# Reading a nanobody's interface with a phage protein

The starting design is a nanobody (VHH) that sets all three of its CDR loops against a phage protein from Ligilactobacillus saerimneri.

Target sequence: MDKQLSLLTREQLPPKKFKKNMNNQEKRLLHLIPRGSSHPVKAKKLCEVLGMEPRALYDLVNHLIVVHGIGIGATRGNNAGYFIIQNKAELQQATAPLKAQAVRMFERLRTLETVVNDRKDTDE

Starting design: QVQLQESGGGLVQPGGSLRLSCAASGSVSSLGEVGWYRQAPGKQREQVATINGLGDPNYADSVKGRFTISRDNAKNTVYLQMNSLKPEDTAVYYCNALVITDDYGLPDSWGQGTQVTVSS

Predicted complex (target, then binder):
Amino acid sequence: MDKQLSLLTREQLPPKKFKKNMNNQEKRLLHLIPRGSSHPVKAKKLCEVLGMEPRALYDLVNHLIVVHGIGIGATRGNNAGYFIIQNKAELQQATAPLKAQAVRMFERLRTLETVVNDRKDTDE
Amino acid sequence: QVQLQESGGGLVQPGGSLRLSCAASGSVSSLGEVGWYRQAPGKQREQVATINGLGDPNYADSVKGRFTISRDNAKNTVYLQMNSLKPEDTAVYYCNALVITDDYGLPDSWGQGTQVTVSS
Repeated sequence: MDKQLSLLTREQLPPKKFKKNMNNQEKRLLHLIPRGSSHPVKAKKLCEVLGMEPRALYDLVNHLIVVHGIGIGATRGNNAGYFIIQNKAELQQATAPLKAQAVRMFERLRTLETVVNDRKDTDE
Repeated sequence: QVQLQESGGGLVQPGGSLRLSCAASGSVSSLGEVGWYRQAPGKQREQVATINGLGDPNYADSVKGRFTISRDNAKNTVYLQMNSLKPEDTAVYYCNALVITDDYGLPDSWGQGTQVTVSS
């Protein structure tokens, strides 16, 4: 499973250099995010302070990670929120759910391809 | 370049108070989360208090109720008010901040440290 995820990222030509010039909204968001997973900042609170919708916040966080290379993680459960990743344990915490989701998405993609191709073979 | 400078340390009697300051200078747009850390001789550096950009503080159990962290975002300065000081608070106190600039990611930046000594 990790090998297939690696192949997908290779085909998408991941950026080797991150953009350094952050805009004011990105800097405002980073100002609010604490380090470490012990006391993350809740997404609802960030939306309130920044005056943005949840989808826009999600896109902004993703842009900081993918384009600017900022190590932002998310926690789940009672203490759900965003934090700056500080160590390998926090990196595992932040990436494990993403890996699991990617695996499920890949399984769905493979199943759809199989079902449709099997139907084509029988409809001949 | 960005520099963090601590000040306000010194010698104080048990039960006394000190106020530490950490000021950022150089090419700084703003500070993200700022923390105070301390290291006593022969011990590992430990977190004392942190404060995020919302002004939400977090304290180590050993200092709750005695120490107060605050920040002045306009001056890029963070303070630690230390009350009811005990001999076990004796340490070098360091500030650490996420520094936000136009050109740099989020490097940790450490100050040089300021000595706090609590003794008779």

Residues are numbered sequentially along each chain, not by an antibody scheme. The binder sits over a target helix carrying K27, L30, H31 and L32, and over the following loop, which carries P34, R35 and H39. CDR1 meets target H31, P34 and R35, while CDR2 reaches from H31 to another helix at K45 and V49. CDR3 spans the target from K27 to R35 and also touches I70 and I84.

The structures and binding effects described here may be plausible, but all are computed and none is measured. Each step makes a mutation in the template, meaning the best design so far.

## Around target H31 and R35

Step 1 is G53L in CDR2, where the glycine backbone hydrogen-bonds to both the backbone and the side chain of target H31. Predicted affinity decreases sharply, and the starting design remains the template. The variant has no reliable placement on the target, so its contacts cannot be read. Glycine probably allows a close approach that a leucine side chain obstructs.

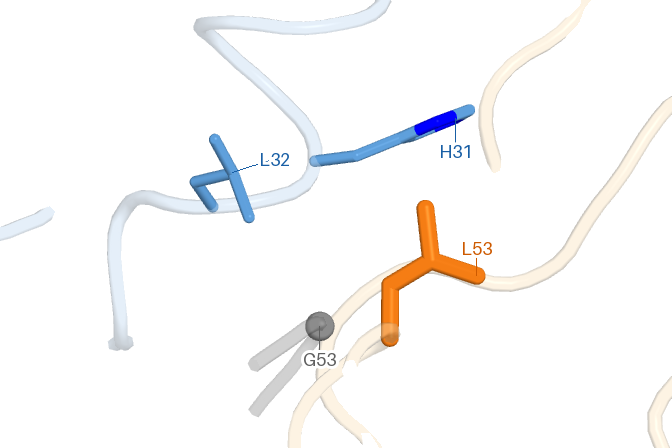
G53L beside target H31 and L32, with the old side chain in gray, the new one in orange and target residues in blue. Throughout, dashed lines are the polar contacts of just the one model drawn; the text goes by what most predictions agree on, which may be fewer bonds.

Step 2, N96D, changes a CDR3 asparagine that hydrogen-bonds to target R35 through its backbone and side chain. The mutation is predicted to impair binding severely, leaving no trustworthy pose. An acid beside arginine looks attractive, but binder E33 and D108 already form salt bridges with R35, and more negative charge nearby may be unfavorable.

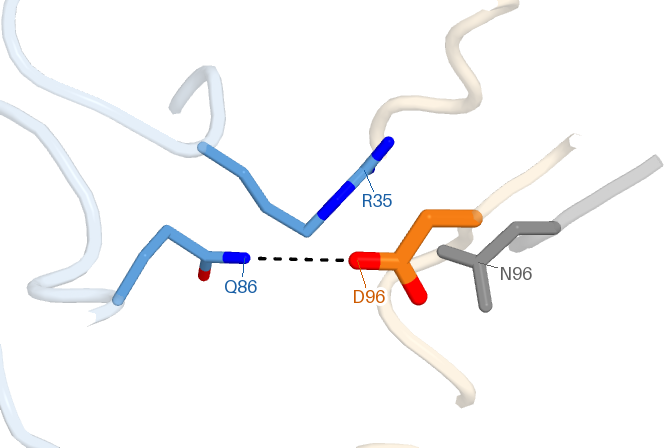
N96D with target R35 and Q86.

In step 3, L98G removes a CDR3 side chain that rests against target R35. The result is a large decrease in predicted affinity and an uncertain binding geometry. Glycine likely leaves a gap beside the arginine and makes the loop more flexible.

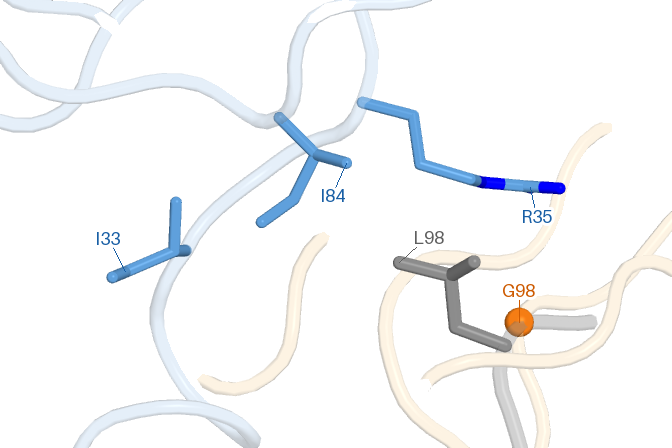
L98G with target I33, R35 and I84.

Step 4 makes D108P, replacing the CDR3 aspartate that forms a salt bridge with target R35. Predicted affinity decreases steeply, and no convincing complex emerges. Proline both removes the charge and restricts the backbone, so either effect could be responsible.

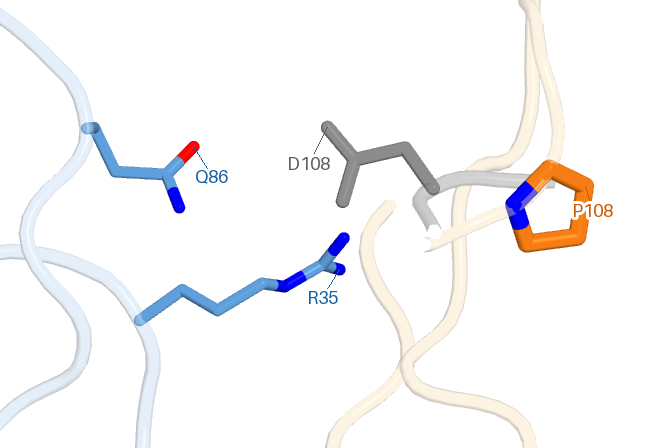
D108P with target R35 and Q86.

Step 5 is L31S in CDR1. Binder L31 hydrogen-bonds to target H31 through its backbone. Serine is predicted to impair binding greatly, and the binder cannot be placed with confidence. Since serine could make the same backbone bond, the contacts do not explain the loss; perhaps the leucine side chain supports the shape of CDR1.

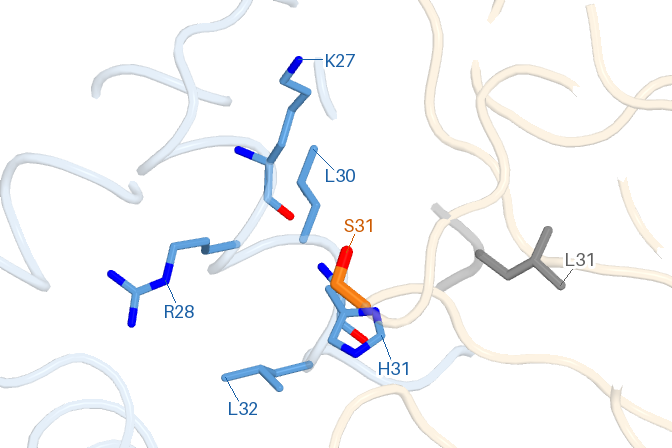
L31S laid onto the earlier design's pose, with target K27, R28, L30, H31 and L32.

## CDR2 and the patch at target V49

Step 6, L54Y, alters a leucine lying against target L32, K45 and V49. Predicted affinity decreases, though less than in the preceding steps, and leucine stays. Tyrosine still touches target L32 and V49 but no longer K45, and binder G53 loses its bond to the target H31 side chain. A new salt bridge from binder D56 to target K45 and packing of binder Y104 against target F18 do not compensate. The larger ring may fit this patch less well and nudge CDR2 aside.

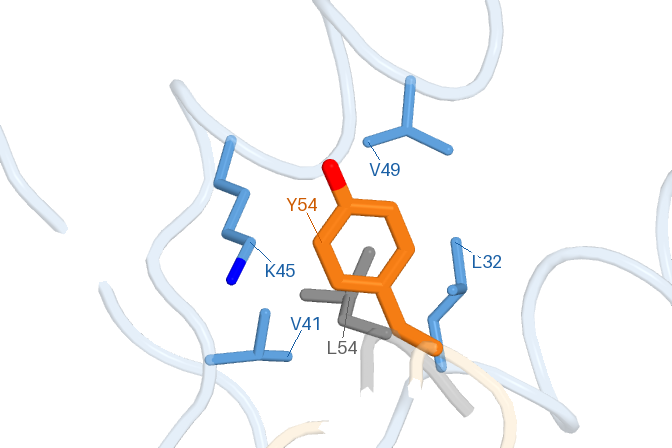
L54Y with target L32, V41, K45 and V49.

## CDR1 and CDR3 where the target helix meets its loop

Step 7 introduces A97Y in CDR3, where alanine only grazes target R35. This is predicted to impair binding strongly, with no dependable pose. A residue with little contact need not have room to grow, and the ring may crowd the binder's own loops.

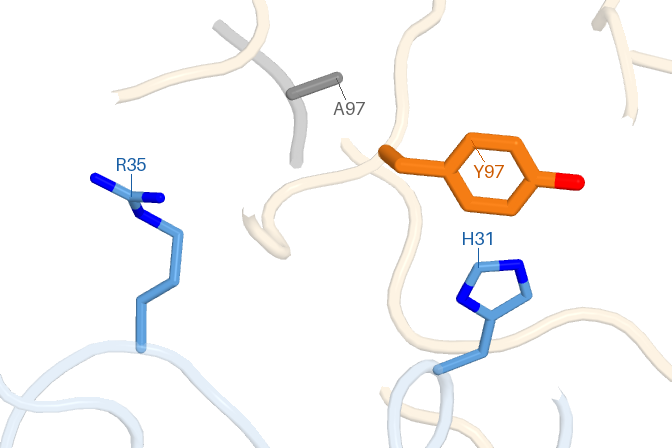
A97Y with target H31 and R35.

Step 8 is E33P. This CDR1 glutamate lies against target P34 and R35, forms a salt bridge with R35, and hydrogen-bonds to it through both backbone and side chain. A large decrease in predicted affinity follows, and the complex is poorly defined. The likely cause is that proline has neither the carboxylate nor a backbone NH to sustain this network.

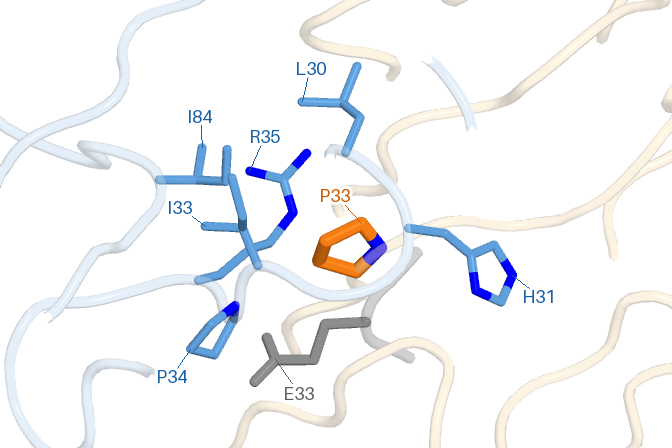
E33P with target L30, H31, I33, P34, R35 and I84.

Step 9, A97V, returns to the alanine at the edge of target R35. Predicted affinity is essentially unchanged, so the template keeps alanine. Valine also scarcely reaches R35. Binder Y104 gains contact with target F18, while binder G53 and N96 each give up a backbone hydrogen bond, to target H31 and R35 respectively. Position 97 seems to have space for a small branched side chain, but not for tyrosine.

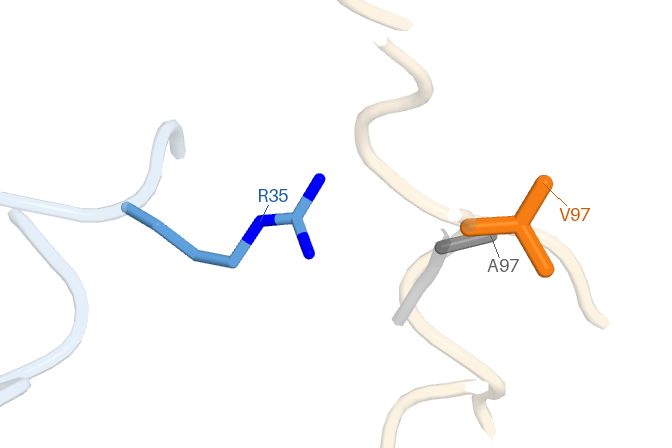
A97V with target R35.

In step 10, G32L adds a side chain to a CDR1 glycine that lightly brushes target L30 and H31. Predicted affinity decreases greatly, and the binder's position is unresolved. There may be too little room for leucine, or the loop may need a backbone shape that favors glycine.

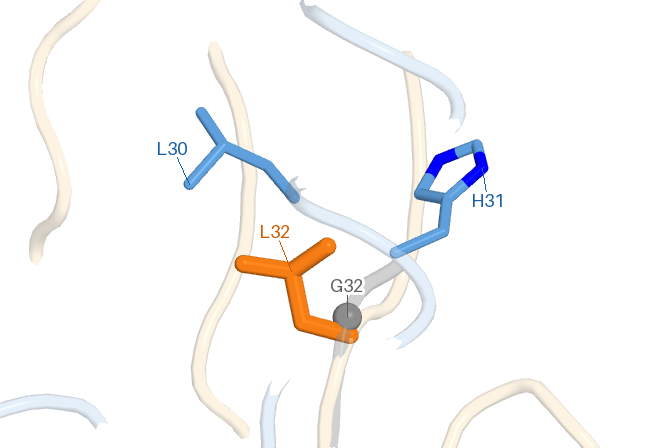
G32L with target L30 and H31.

Step 11 makes S29W, also in CDR1, where serine has only marginal contact with target K27. The mutation is predicted to improve binding greatly, and this variant becomes the template. W29 lies against target K27 and R28. Binder S30 gains a hydrogen bond to target H31 and binder L54 reaches target V41, although binder G53 loses its bond to the H31 backbone. Lysine and arginine offer long nonpolar stems and positive tips, both good partners for an aromatic ring, which probably explains the gain.

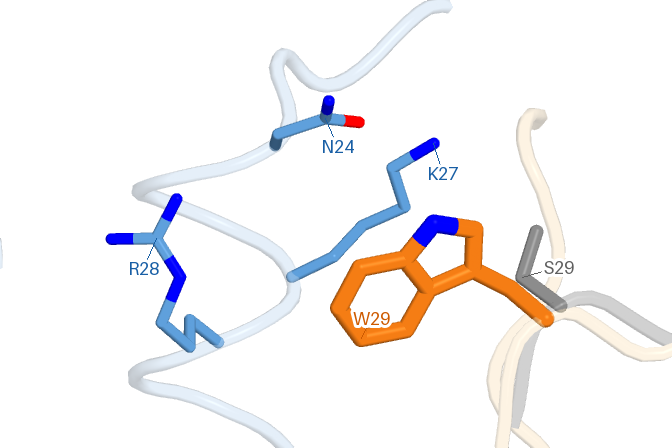
S29W with target N24, K27 and R28.

## Across the target surface from K27 to R35

Step 12 applies L98Q to the template now carrying W29, replacing the leucine that contacts target R35. Predicted affinity holds about level, and leucine is retained. Glutamine preserves the packing against R35 and adds a hydrogen bond to the backbone of target I33. Unlike glycine it occupies the space, but the new bond may only repay the cost of taking a polar group out of water.

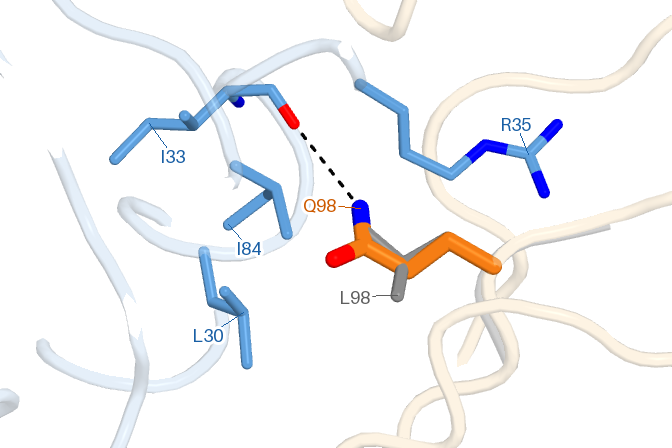
L98Q with target L30, I33, R35 and I84.

Step 13 is I100R. This CDR3 isoleucine nestles among K27, L30 and H31 on the target helix. Arginine is predicted to impair binding severely, and no reliable arrangement is found. It plausibly puts a long, charged side chain where compact nonpolar packing is needed, close to the positive target K27.

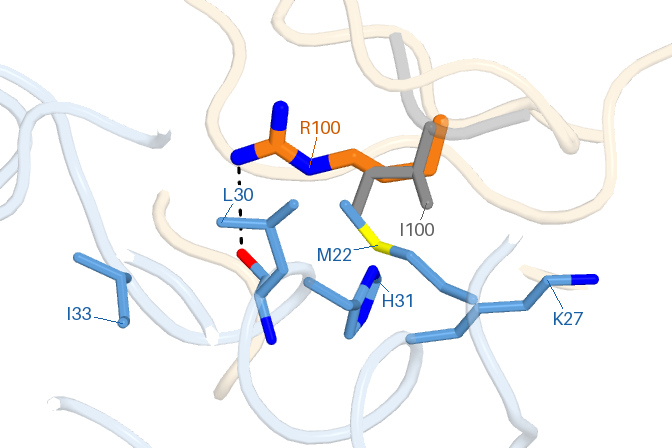
I100R with target M22, K27, L30, H31 and I33.

Step 14 makes A97Y in the W29 template, where alanine still hardly contacts target R35. Predicted affinity again decreases sharply, without a credible pose. The same result in both backgrounds suggests a local problem with bulk that W29 cannot offset.

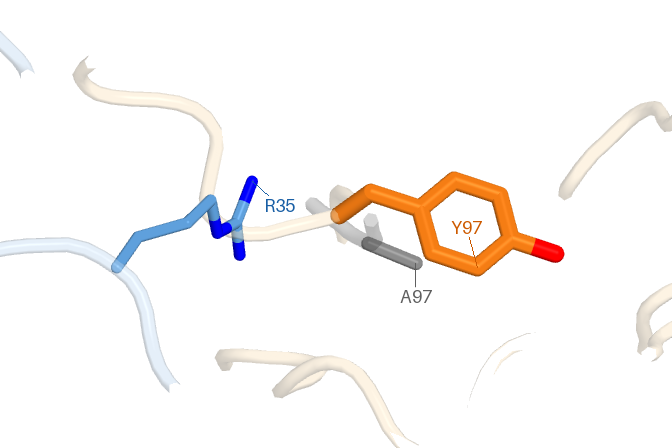
A97Y laid onto the earlier design's pose, with target R35.

Step 15, I100S, puts a small polar residue in place of the isoleucine seated against target K27, L30 and H31. The decrease in predicted affinity is large, and the new contacts cannot be established. Because both serine and arginine fare badly, excess size or charge cannot be the whole explanation. The hydrophobic packing of isoleucine itself appears to matter.

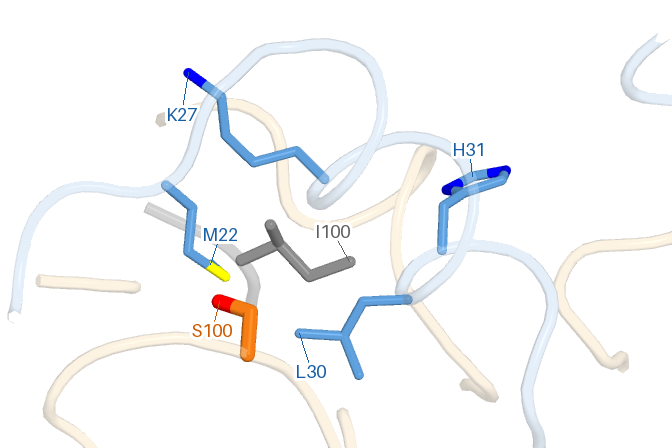
I100S laid onto the earlier design's pose, with target M22, K27, L30 and H31.

Step 16 is L31Q, at the CDR1 leucine whose backbone bonds to target H31. It is predicted to impair binding strongly, leaving the complex uncertain. Glutamine is nearer to leucine in size than serine is, yet neither substitutes for it. This points to a need for nonpolar character, perhaps within the binder's own fold, though the target contacts cannot confirm that.

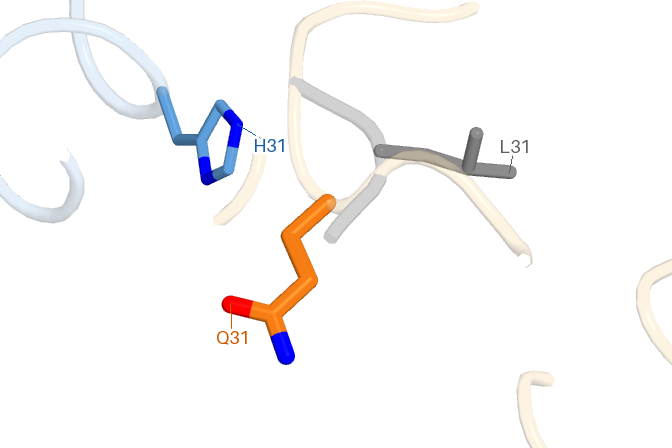
L31Q with target H31.

## CDR3 beside target R35, I84 and Q86

Step 17 makes L98W, exchanging the leucine against target R35 for a large aromatic residue. Predicted affinity increases, and W98 joins W29 in the template. Tryptophan contacts target L30, R35 and I84 and hydrogen-bonds to the target backbone at L30 and I33. The backbones of binder A97 and P107 gain bonds to target R35 and Q86, respectively. Meanwhile, the binder E33 backbone loses its bond to R35, and binder L54 leaves target V41.

The series at position 98 suggests a reason. Glycine removes the packing, glutamine keeps it and adds a polar contact, and tryptophan combines a hydrogen-bond donor with a broader nonpolar surface.

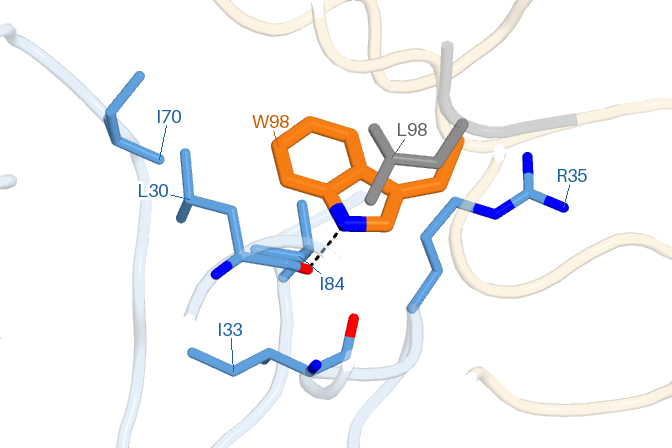
L98W with target L30, I33, R35, I70 and I84.

Step 18 is P107M, at a CDR3 proline whose backbone hydrogen-bonds to target R35 and Q86. Methionine is predicted to impair binding, so proline stays. M107 makes no persistent contact with the target. Binder N96 and A97 lose their backbone bonds to target R35, and binder W98 loses its bond to target L30. Gains between binder W29 and target N24, binder E33 and target R35, and binder L54 and target V41 fall short. Proline's rigidity probably holds CDR3 in a shape that serves its neighbors too.

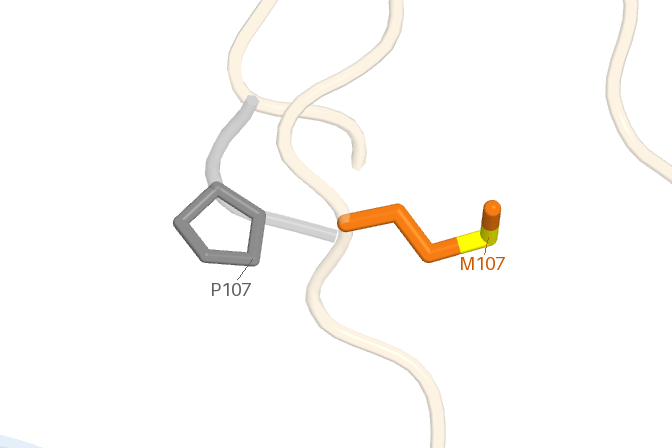
P107M with the old binder laid onto the new pose and no target residue close enough to be drawn.

## The interface as a whole

The best design carries S29W and L98W, and its predicted affinity is far higher than that of the starting design.

Final design: QVQLQESGGGLVQPGGSLRLSCAASGSVWSLGEVGWYRQAPGKQREQVATINGLGDPNYADSVKGRFTISRDNAKNTVYLQMNSLKPEDTAVYYCNAWVITDDYGLPDSWGQGTQVTVSS

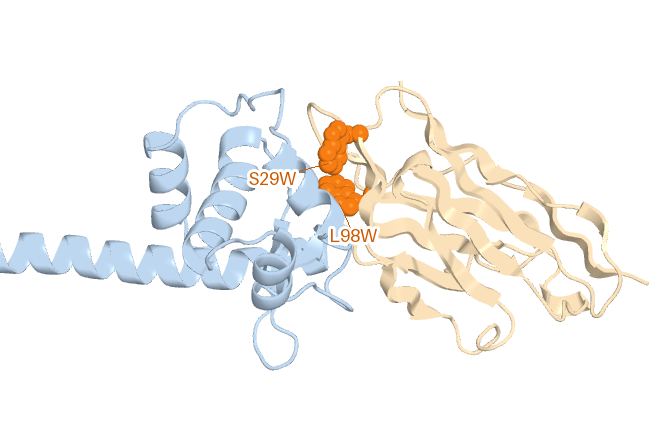
The whole final complex, with the target in pale blue, the binder in pale orange and side chains that differ from the start as orange spheres.

This complex is modelled with confidence and centers on the target helix around H31 and the loop at R35. Along the helix, the predictions favor tryptophan at binder position 29 against target K27 and R28, and hydrophobic isoleucine at position 100. At binder position 54 they prefer leucine to tyrosine for the patch of target L32, K45 and V49. Target H31 takes hydrogen bonds from binder S30 and the backbones of L31 and G53. Binder N58 also bonds to target H39, D102 pairs with target K27, and D103 meets target K20 and N21, although no step tests these three binder residues.

Around target R35, the predictions favor acidic E33, neutral N96 and rigid P107 in the binder. Position 98 needs a side chain that fills the space, with tryptophan the best of those tried. Aspartate is preferred to proline at binder position 108, although its starting salt bridge is not among the final contacts.

The predictions argue against bulk at binder G32 and G53, a large ring at 97, polar replacements for L31 or I100, a negative charge at 96, and proline at 33 or 108. They favor adding aromatic surface where the target has room for it, while preserving the small and shape-setting residues that appear to keep the loops close to target H31 and R35.